Biochemist: This site on the SUKH-4 immunity protein of a Streptomyces toxin-antitoxin system mixes many carboxylates with a few hydrophobic side chains. How does a 67-residue minibinder cover a surface that is both acidic and greasy?

The target sequence is: MGDTYSPIPELNLLKEFDDECTDFYSPGFELREYGEGFWLDSENSEFDDRVIPFAQATMSGSLYALWRSDGRADLATLPVLFLGDEGDLYVVAHNLRDLFWDLLDEEFDGPAPTRQTYLDTRHAYLTWLKRNFGPTAPTFERSPMEEHGWRFVDWLLSVGEEDAADVVIENLDLFEVPRPA

The starting binder is: MSRSQRMKRLLERAEAEFPDKAEEIEAMIALVSSGEPVAALRALKRFKDKYGDQYAYYFEEMRKIMR

Structural biologist: Burying carboxylates costs them their water, so they generally need polar partners, while nonpolar groups need a close fit. All structures and binding changes here are computed predictions, not observations. Each candidate is made from and compared with the incumbent, the best design so far.

Biochemist: What does Glu15Lys do, in the binder's first helix?

Structural biologist: Computed binding goes down. Neither glutamate nor lysine has a lasting contact with the target here, so the contacts don't explain the loss. Adding positive charge is evidently not enough, even against an acidic partner.

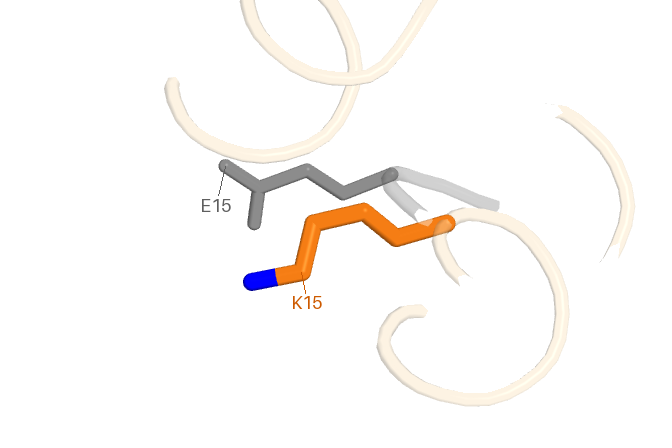
Glu15Lys, with the old side chain gray and the new one orange; target residues, blue in these close-ups, are too distant to be drawn. Dashes in these pictures mark polar contacts in a single prediction; the description keeps to bonds found in a majority of the models.

Biochemist: And Val38Asn, in helix 3?

Structural biologist: It is predicted to destabilize the complex severely. Valine rests against the target's Tyr90 and Phe175, whereas the asparagine candidate cannot be placed reliably. Although similar in size, an amide probably gives up water here without gaining good hydrogen bonds from those rings.

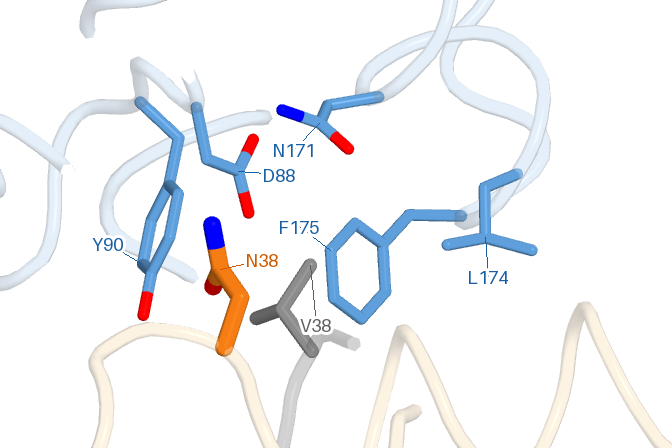
Val38Asn laid onto the earlier design's pose, with target Asp88, Tyr90, Asn171, Leu174 and Phe175.

Biochemist: What about Arg67Phe, at the binder's C-terminus?

Structural biologist: That is a much poorer predicted binder. Arginine forms a salt bridge with the target's Glu146, and with phenylalanine the binding arrangement becomes uncertain. A neutral ring cannot replace that charge pair, which likely helps secure this end. The starting design remains the incumbent.

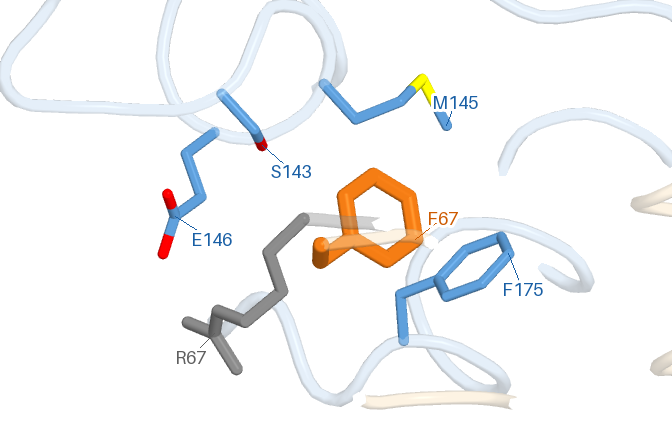
Arg67Phe with target Ser143, Met145, Glu146 and Phe175.

Biochemist: How does Arg63Lys + Met66Ala fare, in helix 4?

Structural biologist: Computed binding goes up, and this becomes the incumbent. Like arginine, Lys63 lies against the target's Phe175 and forms a salt bridge with Glu176, though it no longer packs against that glutamate. Ala66 still touches Phe175, as methionine did. Smaller side chains may fit around the ring more easily, but neither edit can be credited separately.

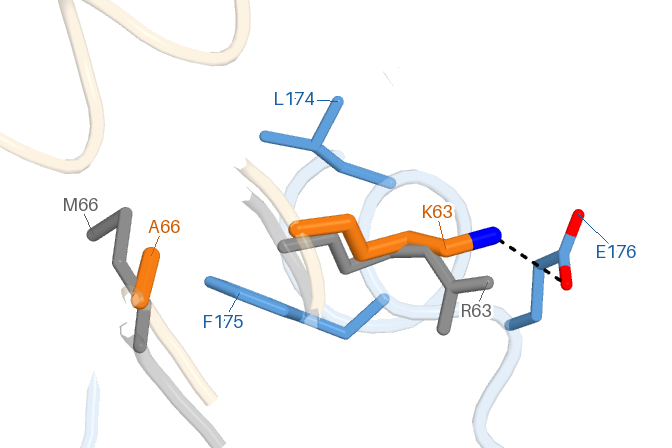
Arg63Lys + Met66Ala with target Leu174, Phe175 and Glu176.

Biochemist: What comes of Glu36Asp + Ala39Leu, in helix 3 and the loop before it?

Structural biologist: The pair is predicted to destabilize the complex greatly, leaving no dependable pose. In the incumbent, Glu36 leans on the target's Phe82, close to the like charges of Asp85 and Asp88, while Ala39 has no persistent contact. Aspartate keeps the negative charge on a shorter arm, and leucine may crowd the interface. Either could be responsible.

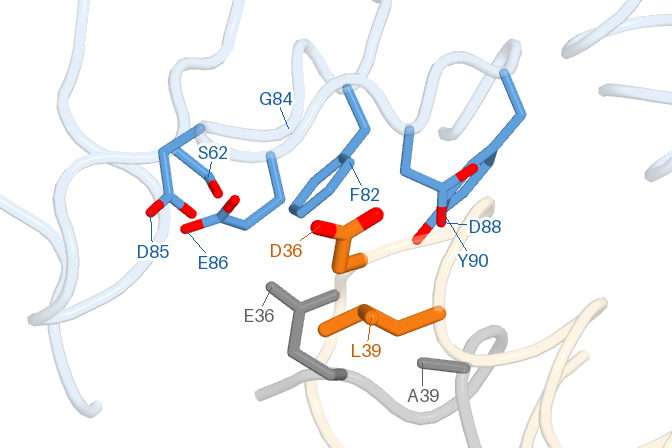
Glu36Asp + Ala39Leu laid onto the earlier design's pose, with target residues including Phe82, Asp85, Asp88 and Tyr90.

Biochemist: And Met7Glu + Lys63Arg, in helices 1 and 4?

Structural biologist: Computed binding falls sharply. Met7 has no stable target contact, and Lys63 meets the target's Phe175 and Glu176; after the edits, the binder's placement is unclear. Arginine reached both residues in the starting design, so suspicion leans toward Glu7, which might disturb the binder's fold or repel the acidic surface. The pairing leaves that unresolved, and both edits are dropped.

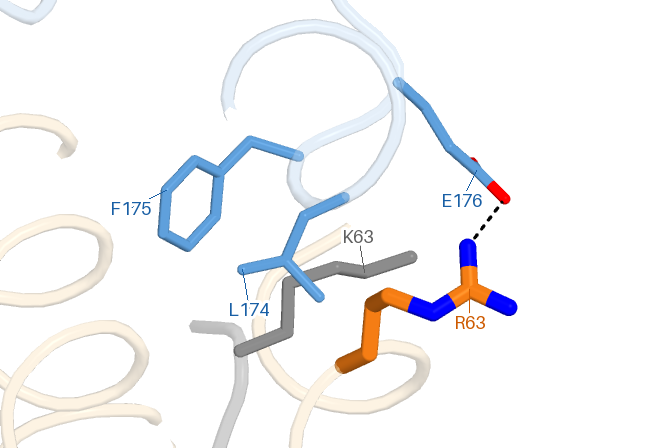
The Lys63Arg edit with target Leu174, Phe175 and Glu176.

Biochemist: What happens with Gln5Asn, in helix 1?

Structural biologist: It makes a poorer predicted binder. Glutamine lies along the target's Glu107, which asparagine only grazes. The amide is retained but sits one methylene closer to the backbone, so reach seems to matter.

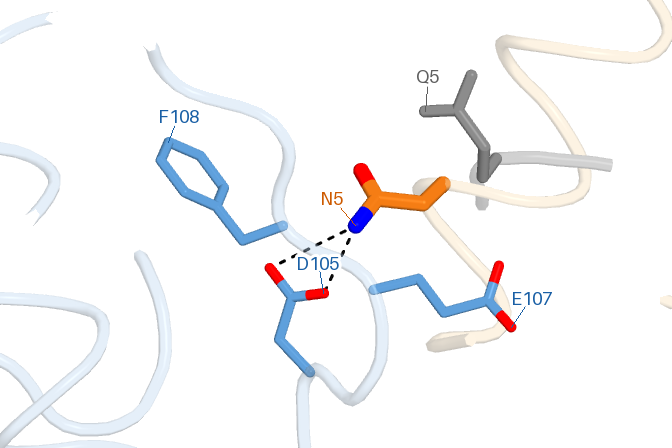
Gln5Asn with target Asp105, Glu107 and Phe108.

Biochemist: How about Leu41His, in helix 3?

Structural biologist: Computed binding drops a long way. Leucine nestles against the target's Leu174 and Phe175, but histidine yields no trustworthy pose. A flat, polar imidazole is probably a poor substitute for branched hydrocarbon on this greasy patch.

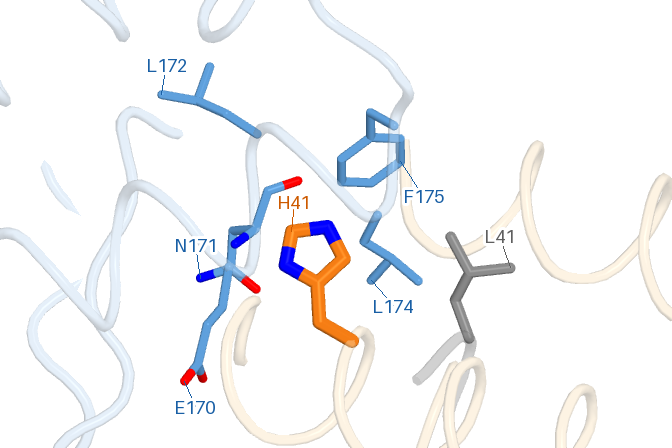
Leu41His laid onto the earlier design's pose, with target residues including Asn171, Leu174 and Phe175.

Biochemist: What of Met1Tyr + Ala66Trp, near opposite ends of the binder?

Structural biologist: Together they are predicted to destabilize the complex markedly. Neither residue at position 1 engages the target consistently. Trp66 touches the target's Phe175, as alanine does, but the binder's Lys63 loses its contact with that ring. The bulky indole may displace it, although a contribution from Tyr1 cannot be excluded. The incumbent keeps Met1 and Ala66.

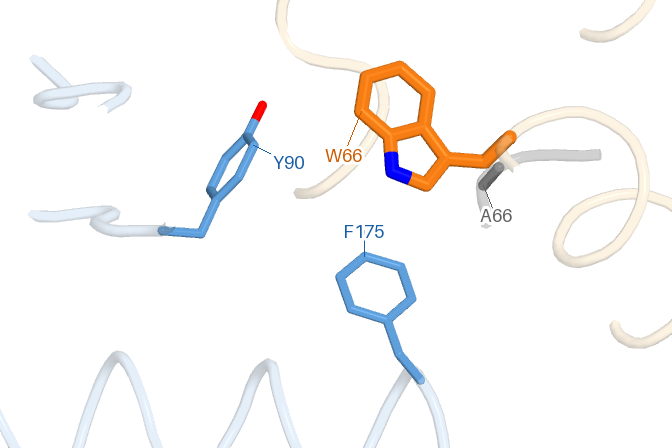
The Ala66Trp edit with target Tyr90 and Phe175.

Biochemist: What does Glu36Lys do, in the loop before helix 3?

Structural biologist: It is predicted to stabilize the complex and gives a new incumbent. Glutamate touched the target's Phe82 but sat near Asp85 and Asp88. Lysine gives up that packing, forming a salt bridge with Asp85 and a hydrogen bond to Ser60. Turning repulsion into attraction is the likely gain. Unlike the lysine at binder position 15, this one has a partner within reach.

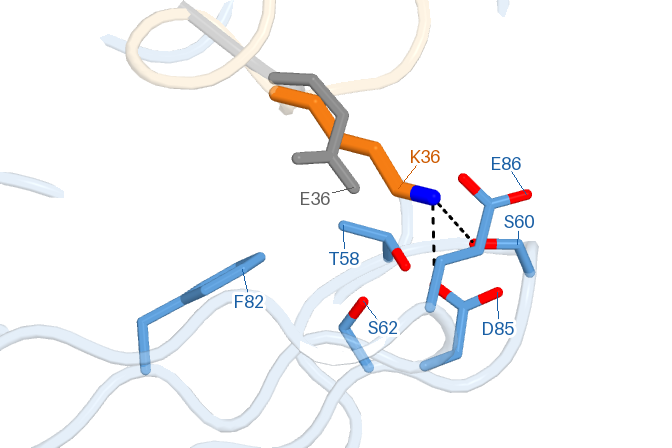
Glu36Lys with target Thr58, Ser60, Ser62, Phe82, Asp85 and Glu86.

Biochemist: And Ser4Thr, in helix 1?

Structural biologist: Computed binding is essentially unchanged. Serine only brushes the target's Asp105 and Glu106, while threonine makes a hydrogen bond to Glu106. That bond may simply replace one to water. Ser4 stays.

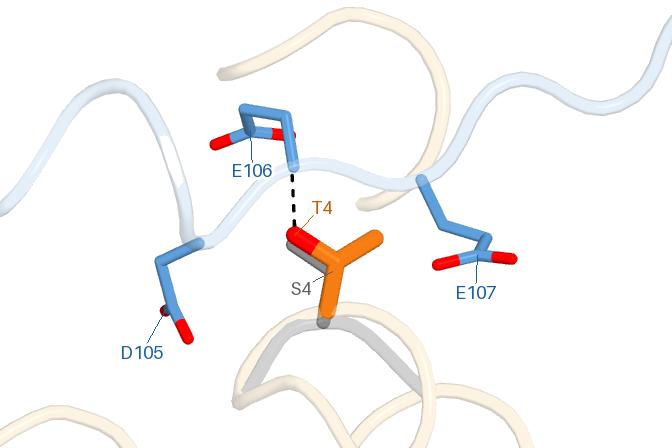
Ser4Thr with target Asp105, Glu106 and Glu107.

Biochemist: How does Gly35Asn turn out, in the loop after helix 2?

Structural biologist: It is about as good a predicted binder as the incumbent. Glycine skims the target's Thr58, Phe82 and Glu106. Asparagine hydrogen-bonds to Tyr64 and the backbone of Ala57, and rests against Glu106. The cost of desolvating the amide or constraining the loop may offset those contacts, and the edit is not kept.

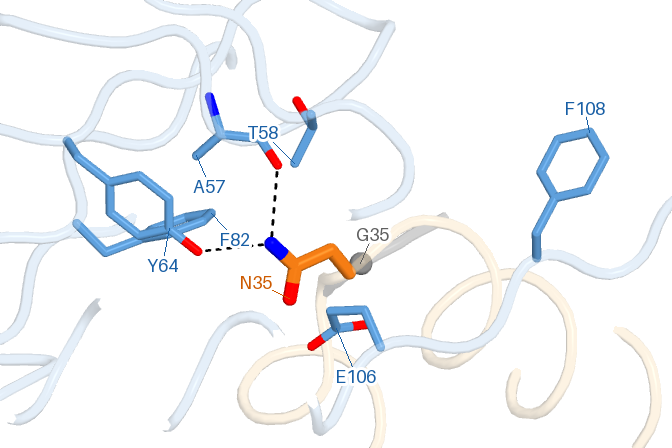
Gly35Asn with target Ala57, Thr58, Tyr64, Phe82, Glu106 and Phe108.

Biochemist: What about Arg46Tyr, in helix 3?

Structural biologist: Computed binding holds roughly level. Arginine's salt bridge with the target's Glu170 becomes a hydrogen bond from tyrosine, and elsewhere the binder's Arg3 loses its salt bridge with Asp105. A neutral donor seems adequate at position 46, but offers no advantage, so arginine remains.

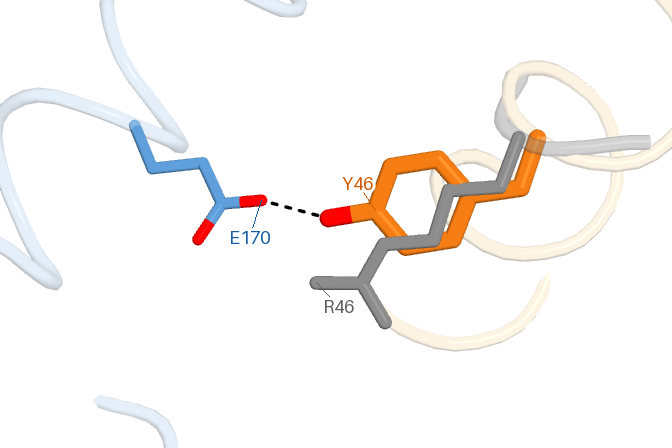
Arg46Tyr with target Glu170.

Biochemist: And Ser33Trp, in helix 2?

Structural biologist: This candidate is a far poorer predicted binder. Serine makes only glancing contact with the target's Asp109, and with tryptophan the pose is in doubt. There may be no room for a large ring beside that acidic loop; a light contact need not mean a pocket waiting to be filled.

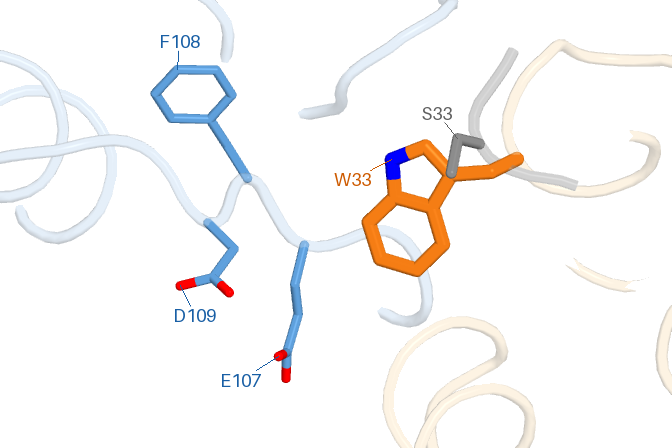
Ser33Trp with target Glu107, Phe108 and Asp109.

Biochemist: What is the result of Leu41Gln + Arg46Met, both in helix 3?

Structural biologist: Computed binding goes down steeply, and no convincing arrangement emerges. Glutamine puts a polar group where leucine meets the target's Leu174 and Phe175, and methionine cannot form arginine's salt bridge with Glu170. The histidine result makes position 41 a plausible cause. However, methionine also lacks the hydroxyl that tyrosine offered at 46, so both edits may contribute.

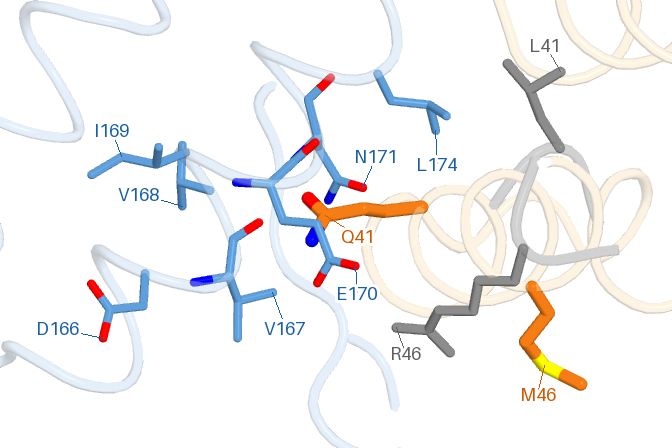
Leu41Gln + Arg46Met laid onto the earlier design's pose, with target residues including Glu170, Asn171 and Leu174.

Biochemist: Which design comes out best overall?

Structural biologist: The one carrying Glu36Lys + Arg63Lys + Met66Ala. It is a far better predicted binder than the start, and its interface is modelled with confidence.

Its sequence is: MSRSQRMKRLLERAEAEFPDKAEEIEAMIALVSSGKPVAALRALKRFKDKYGDQYAYYFEEMKKIAR

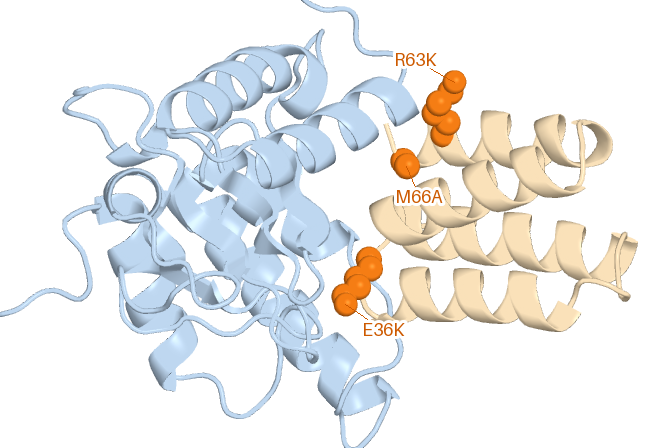
The final complex, with the target pale blue, the binder pale orange and side chains that differ from the start as orange spheres.

Biochemist: So what does this target want from a binder?

Structural biologist: The predictions favor a snug nonpolar center surrounded by well-placed positive charges. The binder's Val38, Leu41, Phe59 and Ala66, helped by Lys45 and Lys63, cover the patch formed by the target's Tyr90, Leu174 and Phe175. Positions 38 and 41 appear to need aliphatic side chains, and a small residue suffices at 66.

Around that center, binder Lys36 pairs with target Asp85, Arg42 with Asp88, Lys63 with Glu176, Arg67 with Glu146, and Arg3 with Asp102 and Asp105. Some of these, including Arg3 and Arg42, are never edited, so their importance is inferred from contacts alone. Arg46 pairs with Glu170, where a neutral donor does about as well, and position 5 favors glutamine's reach toward Glu107.

The predictions argue against polar groups at binder positions 38 and 41, an acid at 36, a neutral ring at 67, and tryptophan at 33 or probably 66. Extra hydrogen bonds at the margins bring no clear predicted gain, and added positive charge helps where it meets a carboxylate directly.